The target was the putative septation protein SpoVG from Thermoanaerobacter sp.

Target sequence: MEITDVRVRKLNEEGKMKAVVSVTFDNEFVVHDIKVIEGQNGLFIAMPSRKTPEGEFKDIAHPINSDTRNKLQSAILKEYEKAKEQEAAHKE

Starting nanobody, numbered sequentially along the chain: QVQLVESGGGLVQPGRSLRLSCAASGYTGGFAYEAWYRQAPGKQRELVASINYDDSTYYADSVKGRFTISRDNGKNTVYLQMNSLKPEDTAVYYCNVNGYGYWGQGTQVTVSS

Predicted structure:
């Protein structure tokens, strides 16, 4: 399963949620609403989730092993930094 | 795979305190949503406390003011500080991240005279 497209849909400069991202797999399947989060040990990704009536958040799509999570995170963070640099260049 | 290991349970008298720990391994970075659940014999598993990536928290009414969820930002570890323990808090306690369907063995907390 290969990551074939990563698109940064939204950039936020304030708060811990820094970006909203979509990822396409094998040119066949897309996952929307993946978030880039600033934790105290650096950036990480959060998969799309639903909120239950009890106030729980549960991922509706997620990697099931660490190799896949790390691959996905690396691809997204690379594209996030590229998008951030492009945004800075427009503002001078 | 992500592995979650709960610890810190034990047998204590009413009114005492325990601190539960949950260590996560297999991922780098963090988790957006971390939670503690408990299950008493013959009862359904219930959400006890949770913490979101923005540090907002939730507590079940039965534990509000007595329990505190926290996390160690450097260790992928979540904690549950349990003060003023009551016999009704007796249960197996489980941690969970991002609502994944994987559950560990849990840690037993028994509050009895």
């Amino acid at each position: 399963m290969e990551i074939t497209d990563v698109r940064v849909r939204k950039l936020n400069e304030e708060g811990k949620m820094k970006a909203v991202v979509s990822v396409t797999f094998d040119n066949e399947f897309v996952v929307h609403d993946i978030k880039v989060i600033e934790g105290q040990n650096g950036l990480f990704i959060a998969m799309p989730s639903r909120k239950t009536p009890e106030g729980e958040f549960k991922d509706i799509a997620h990697p099931i092993n660490s190799d896949t999570r790390n691959k996905l995170q690396s691809a997204i963070l690379k594209e996030y930094e590229k998008a951030k640099e492009q945004e800075a260049a427009h503002k001078e | 795979q992500v592995q979650l290991v709960e610890s810190g349970g034990g047998l204590v008298q009413p009114g005492r305190s325990l601190r539960l720990s949950c260590a996560a391994s297999g991922y780098t970075g963090g988790f957006a949503y971390e939670a503690w659940y408990r299950q008493a014999p013959g009862k359904q598993r219930e959400l006890v406390a949770s913490i979101n990536y923005d540090d907002s928290t939730y507590y079940a009414d039965s534990v509000k003011g007595r329990f505190t969820i926290s996390r160690d930002n450097g260790k992928n570890t979540v904690y549950l500080q349990m003060n003023s323990l009551k016999p009704e808090d007796t249960a197996v306690y489980y941690c969970n991240v991002n609502g994944y369907g994987y559950w560990g063995q849990g840690t037993q907390v028994t509050v009895s005279s």

All structures and outcomes described here were computed from models of the binding interface, not measured.

## Design 1: G29V

The CDR1 mutation G29V was expected to hurt binding badly. Binder G29 had only grazed target F44, and with valine there the complex could not be modelled reliably. Glycine fits spaces and backbone angles that a β-branched residue cannot, so the loop may have been unable to accommodate valine. The starting sequence remained the working design.

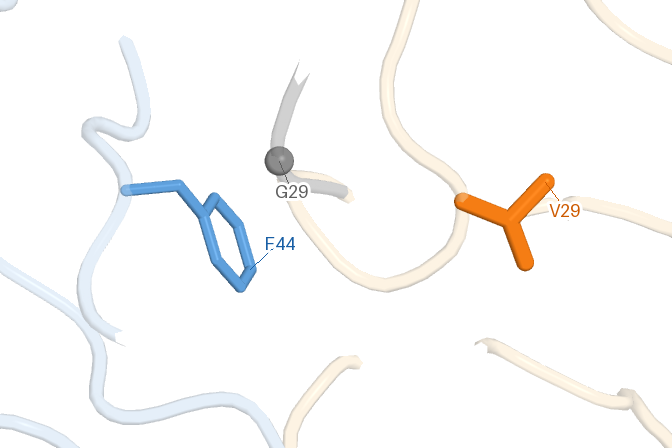
G29V is laid onto the earlier design's pose near target F44, with the old side chain in gray, the new one in orange and the target in blue. The close-ups each come from a single predicted structure, whose polar contacts are dashed; a bond that most other predictions lack is treated as absent in the text.

## Design 2: Y27W/N52H

Predicted affinity rose with Y27W/N52H. In CDR1, Y27 had rested against target S66 and R69, whereas W27 lay against R69 alone. In CDR2, H52 packed against target F57, which N52 had hardly reached. Hydrogen bonds also appeared from the backbone of binder Q1 to target S66 and from binder T28 to target N70.

A broad indole ring suits the flat guanidinium group of arginine, and histidine offers phenylalanine an aromatic partner, so either mutation could have contributed. Both entered the working design.

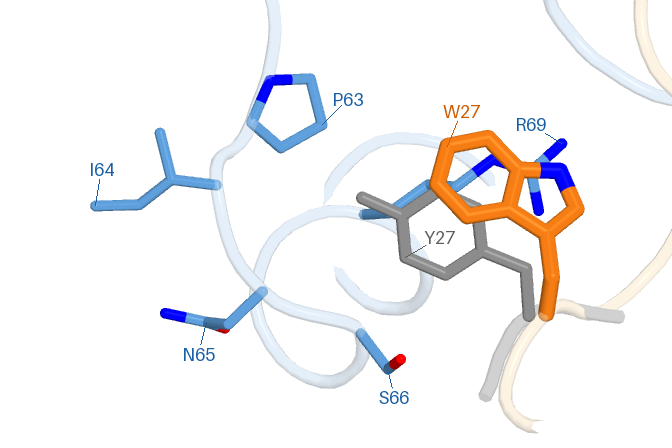
Y27W is shown with target P63, I64, N65, S66 and R69.

## Design 3: G30Y

The G30Y variant was expected to be a weaker binder. Where G30 had brushed target F44 and R69, tyrosine packed against N41 and F44, hydrogen-bonded to N41 and made a backbone hydrogen bond to R69. However, the bond between binder Q1 and target S66 disappeared. Fitting the ring may have shifted the binder at a cost that the new contacts did not repay, and G30 was retained.

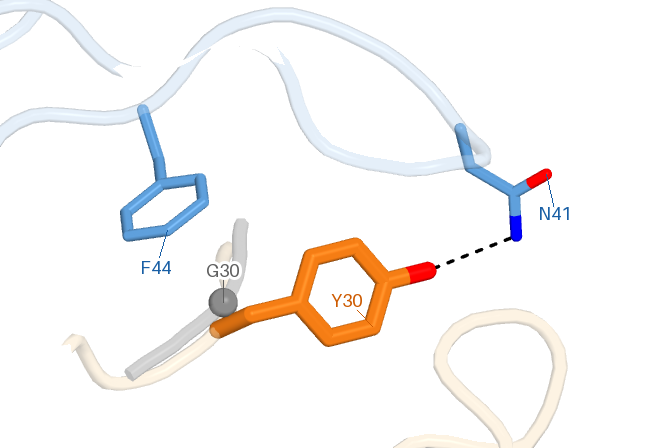
G30Y is shown beside target N41 and F44.

## Design 4: D55P/Y58N/Y100Q

Together, D55P/Y58N/Y100Q were expected to help. In CDR3, Y100 had leaned on target H62; Q100 kept that contact and added packing and a hydrogen bond with target D59, whose carboxylate is a natural partner for an amide donor. In CDR2, P55 gave up the salt bridge to target K16, but binder R71 also ceased to sit near that lysine, which may have eased a repulsion. Position 58 stayed in marginal contact with target E54. The effects could not be separated, and all three mutations were carried forward.

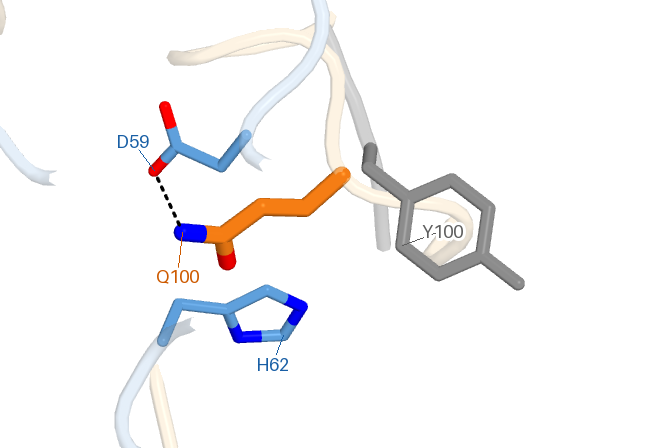
Y100Q is shown with target D59 and H62.

## Design 5: W27Y

Predicted affinity fell with the reversion W27Y. Tyrosine still lay against target R69 and added a hydrogen bond to Q73, while binder G99 gained a backbone hydrogen bond with target F57. Because this design isolated position 27, it suggested that the larger ring against the arginine was worth more than the extra polar contacts. The working design kept W27.

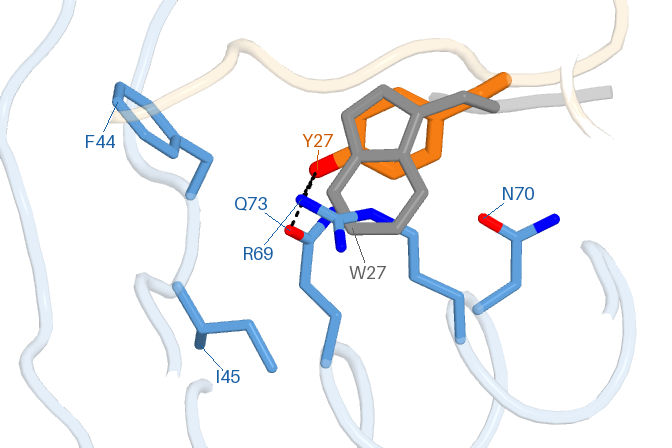
W27Y is shown among target F44, I45, R69, N70 and Q73.

## Design 6: W27Y/G29I/H52G

The combination W27Y/G29I/H52G was expected to give a much weaker binder. No dependable binding mode emerged, so only the old contacts could be read: W27 on target R69, H52 on target F57 and G29 at the edge of target F44. The design shrank one packing ring, removed another and again placed a β-branched residue at position 29. Any of these could have contributed, and none was kept.

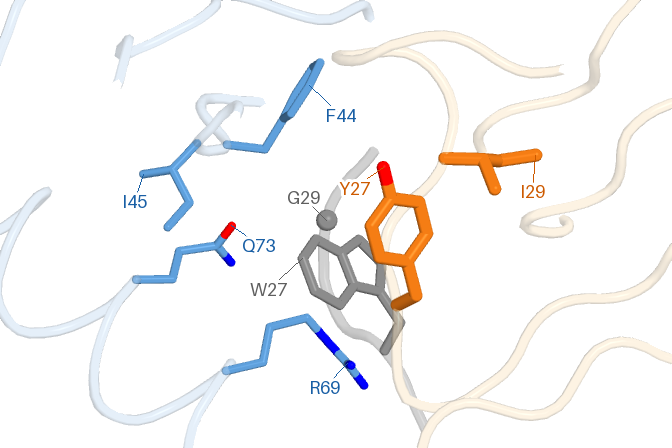
W27Y and G29I are laid onto the earlier design's pose, with target F44, I45, R69 and Q73.

## Design 7: F31N/Y33R/P55V

With F31N/Y33R/P55V, predicted affinity fell sharply, and the binder could not be placed with confidence. Y33 had packed against target E56 and F57, while F31 and P55 had lightly touched target F44 and K16, respectively. Exchanging two CDR1 aromatics for polar residues plausibly disturbed both the loop and its contact surface, although a role for V55 could not be excluded. The working design was unchanged.

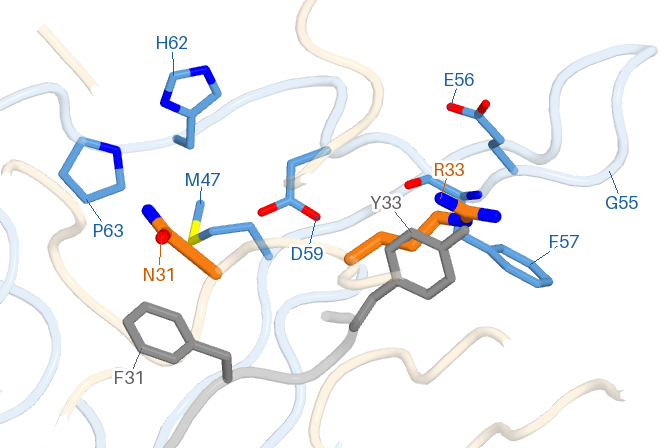
Y33R and F31N are shown with target residues including E56, F57, D59 and H62.

## Design 8: F31E

On its own, F31E was expected to hurt considerably. Glutamate replaced a glancing contact with target F44 by a salt bridge to target R69, and binder G99 gained a backbone hydrogen bond with target F57. These contacts looked favorable and did not explain the loss. One possibility was that the phenyl ring supported the shape of CDR1, a job poorly suited to a charged side chain. F31 stayed.

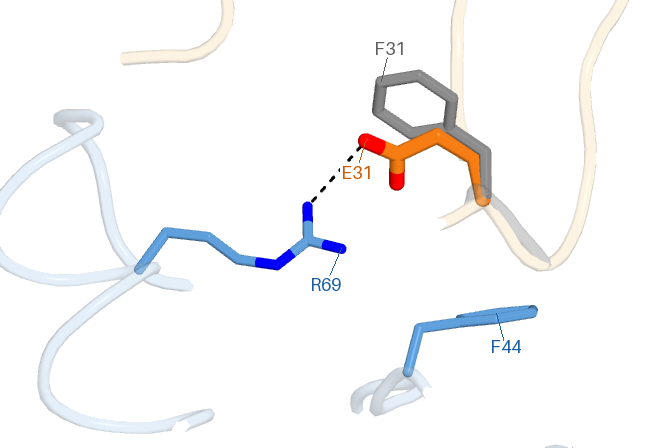
F31E is shown with target F44 and R69.

## Design 9: G99W

The CDR3 mutation G99W lowered predicted affinity. G99 had skimmed the target strand at F57, K58 and D59, whereas tryptophan packed against target R69. Binder N98 gained a hydrogen bond to the backbone of target F57, but target D59 lost both its packing with N98 and its hydrogen bond from Q100. A side chain here probably disturbed the fit of CDR3 along the strand, and the mutation was dropped.

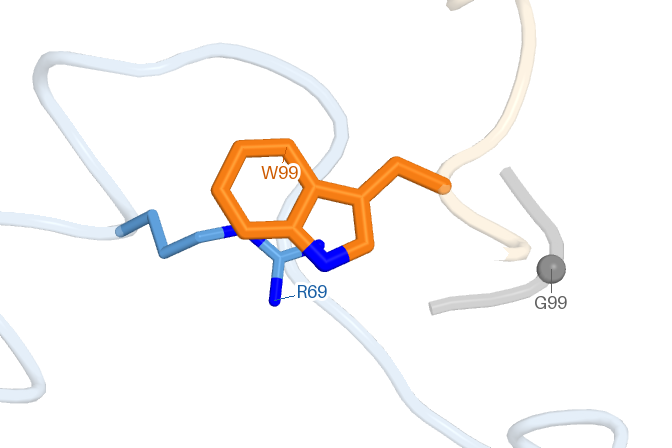
G99W is shown near target R69, with the old binder laid onto the new pose.

## Design 10: G30N/A32L/P55D

A far weaker binder was expected from G30N/A32L/P55D, for which the modelled complex was too uncertain to interpret. G30 and A32 had both sat at the fringe of target F44, with A32 also near target A46, so larger side chains may have crowded this patch. Restoring the aspartate that had once paired with target K16 did not rescue the combination, and it was set aside.

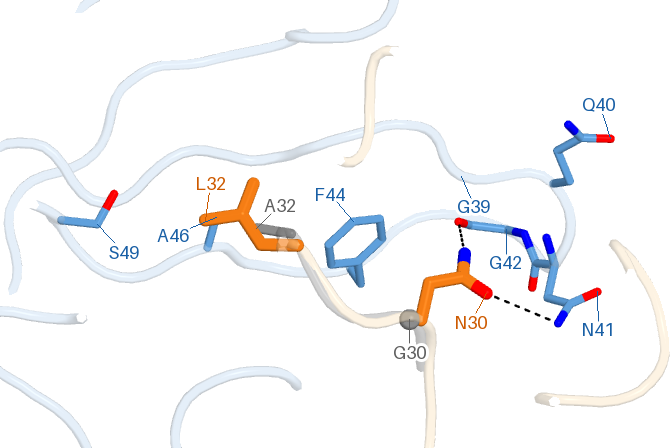
G30N and A32L are shown with target residues including Q40, N41, F44 and A46.

## Design 11: Y33V

Predicted affinity fell steeply with Y33V. Tyrosine had spanned target E56 and F57, but valine reached only F57, and binder N98 no longer packed against target D59. Hydrophobic character alone therefore seemed insufficient at position 33, where a long, flat side chain could cover both strand residues. The working design retained Y33.

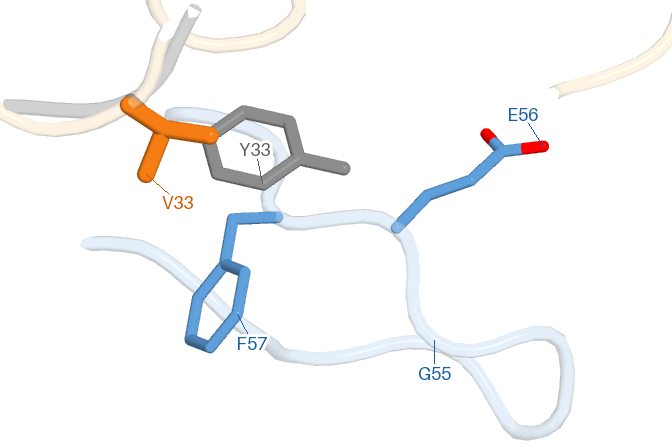
Y33V is shown beside target G55, E56 and F57.

## Design 12: Y33K/Q100H

The pair Y33K/Q100H was expected to hurt greatly, and it yielded no trustworthy model of the complex. It removed both the ring that had covered target E56 and F57 and the amide that had bonded to target D59. Lysine could in principle pair with E56, but it lacks a flat packing face. That reading agreed with the Y33V result, though H100 may have shared responsibility. Neither mutation was adopted.

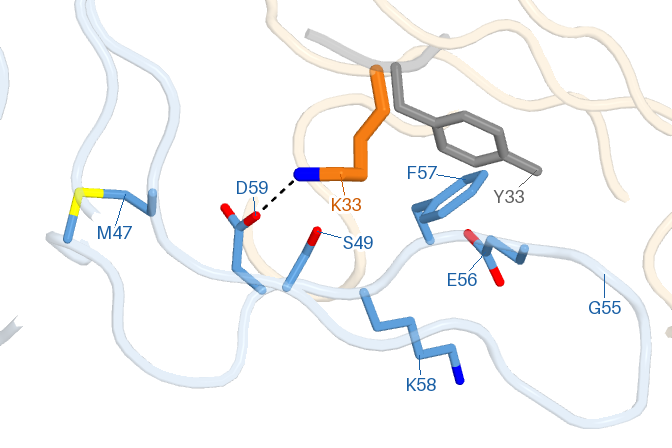
Y33K is shown with target M47, S49 and the stretch from G55 to D59.

## Design 13: G99N

The G99N design was expected to bind more weakly. Asparagine turned glycine's light touch on the target strand into packing against K58, but neighboring binder N98 lost its backbone-to-backbone hydrogen bond and its packing with target D59. As with tryptophan, a new contact at position 99 seemed to come at the expense of those around D59. Glycine was kept.

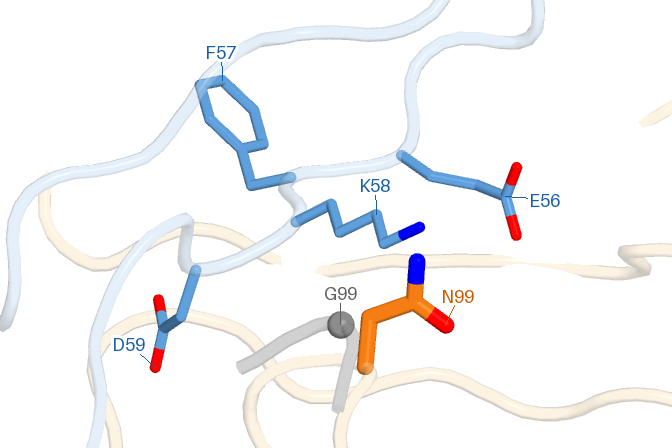
G99N is shown along target E56, F57, K58 and D59.

## Design 14: F31M

Predicted affinity fell with F31M. Methionine, like phenylalanine, made only slight contact with target F44, and binder N98 lost its packing against target D59. These small differences offered little explanation. The penalty was milder than with glutamate, consistent with a site that preferred a hydrophobic residue and was best filled by the rigid ring. F31 again remained.

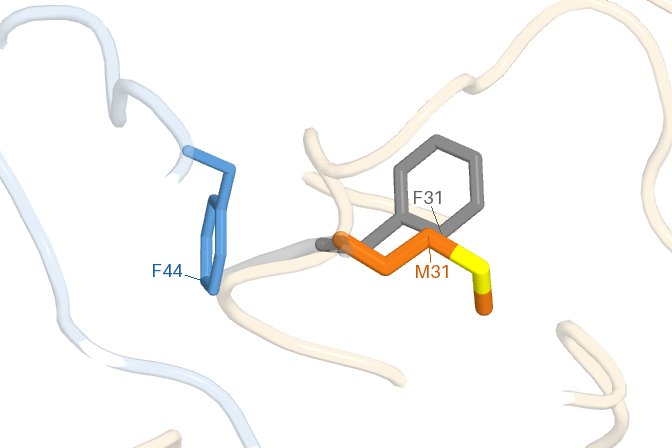
F31M is shown next to target F44.

## Design 15: G101D

The CDR3 mutation G101D was expected to help. Neither glycine nor aspartate made a persistent contact with the target, and binder N98 lost its packing against target D59, so the contacts did not account for the gain. Aspartate may have acted indirectly, by restricting the loop's flexibility or altering its charge. The result also showed that losing this N98 packing need not, by itself, mean a poorer prediction. D101 joined the working design.

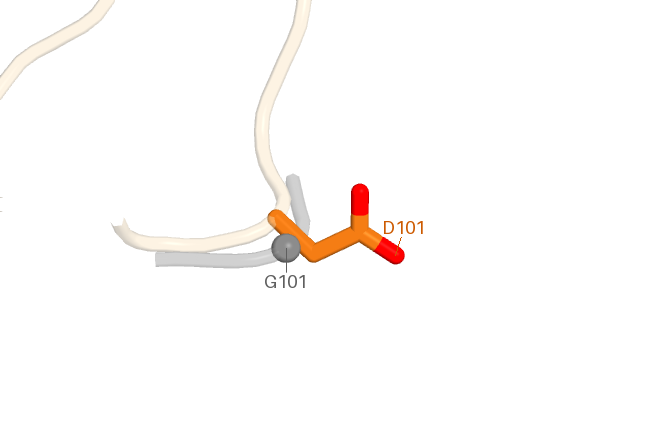
G101D is shown with no target residue close enough to be drawn.

## Design 16: G26F/G29N/G30E

With G26F/G29N/G30E, predicted affinity fell. Positions 29 and 30 had been marginal contacts; now N29 hydrogen-bonded to target Q73, and E30 packed against target G39, Q40 and F44 while bonding to the backbone of Q40 and N41. Binder N98 also regained its packing against target D59.

Against this, F26 barely reached target S66, losing the backbone hydrogen bonds that G26 had made to S66 and R69. Binder T28 lost its bond to target N70, and Q100 its packing against D59. The new contacts apparently displaced more useful ones, and all three glycines were retained.

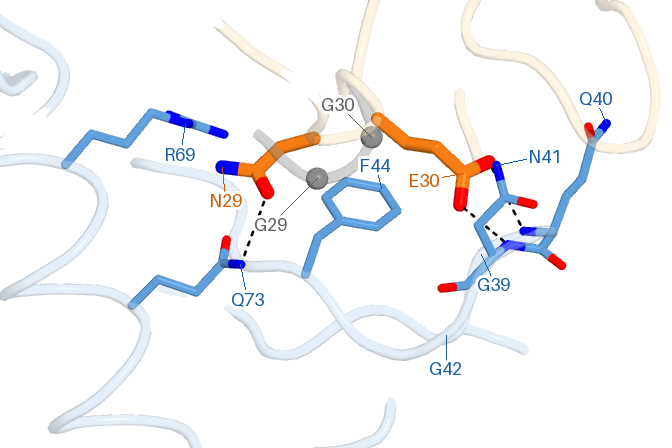
G30E and G29N are shown with target residues including Q40, N41, F44 and Q73.

## Design 17: G26L

The G26L variant was expected to be a stronger binder. Leucine preserved the backbone hydrogen bond to target S66 but not the one to R69, and it added no clear packing, so the contacts left the improvement unexplained. A less flexible residue may have steadied the start of CDR1 beside the target helix. The mutation was carried forward.

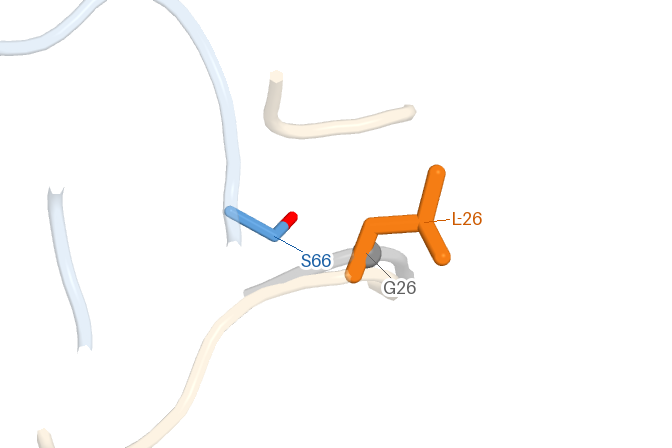
G26L is shown beside target S66.

## What the predictions favored

Design 17 was the best overall. It carried G26L/Y27W/N52H/D55P/Y58N/Y100Q/G101D, its interface was modelled with confidence, and its predicted affinity was far above that of the starting nanobody.

Final sequence: QVQLVESGGGLVQPGRSLRLSCAASLWTGGFAYEAWYRQAPGKQRELVASIHYDPSTNYADSVKGRFTISRDNGKNTVYLQMNSLKPEDTAVYYCNVNGQDYWGQGTQVTVSS

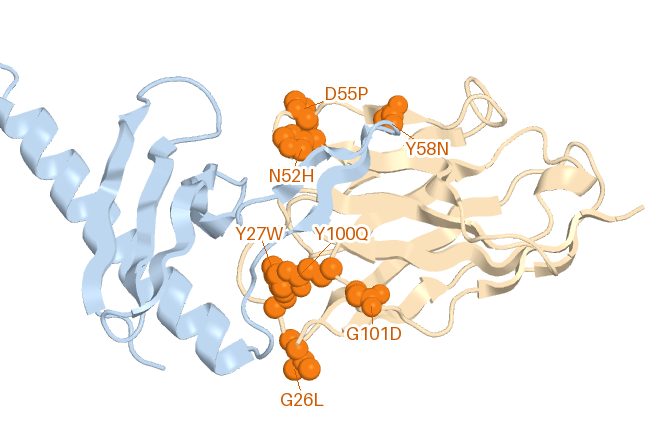
The whole final complex is shown with the target in pale blue, the binder in pale orange and the side chains that differ from the start as orange spheres.

At the target helix, the predictions favored a large aromatic at binder position 27, with tryptophan preferred to tyrosine against R69. Beside it, binder L26 and T28 supplied hydrogen bonds to target S66, R69, N70 and Q73.

Along the target strand, they favored rings around E56 and F57, above all binder Y33, accompanied by Y37 and H52. Target D59 was met by the backbone of binder N98 and the amide of Q100, and target H62 by binder Q100 and Y102. Elsewhere, binder Y53 covered hydrophobic target M17 and I37, N73 bonded to target Q40 and N41, and N58 to the backbone of target E54. H52, P55, N58 and Q100 arrived only in combinations, whereas L26 and D101 were each expected to help alone, perhaps through loop shape.

The predictions argued against replacing binder F31 or Y33 with the nonaromatic residues tried, and against adding side chains at G29, G30 or G99, especially a β-branched one at position 29. Extra hydrogen bonds or a new salt bridge often accompanied a fall in predicted affinity, so a new contact was best judged together with whatever it displaced.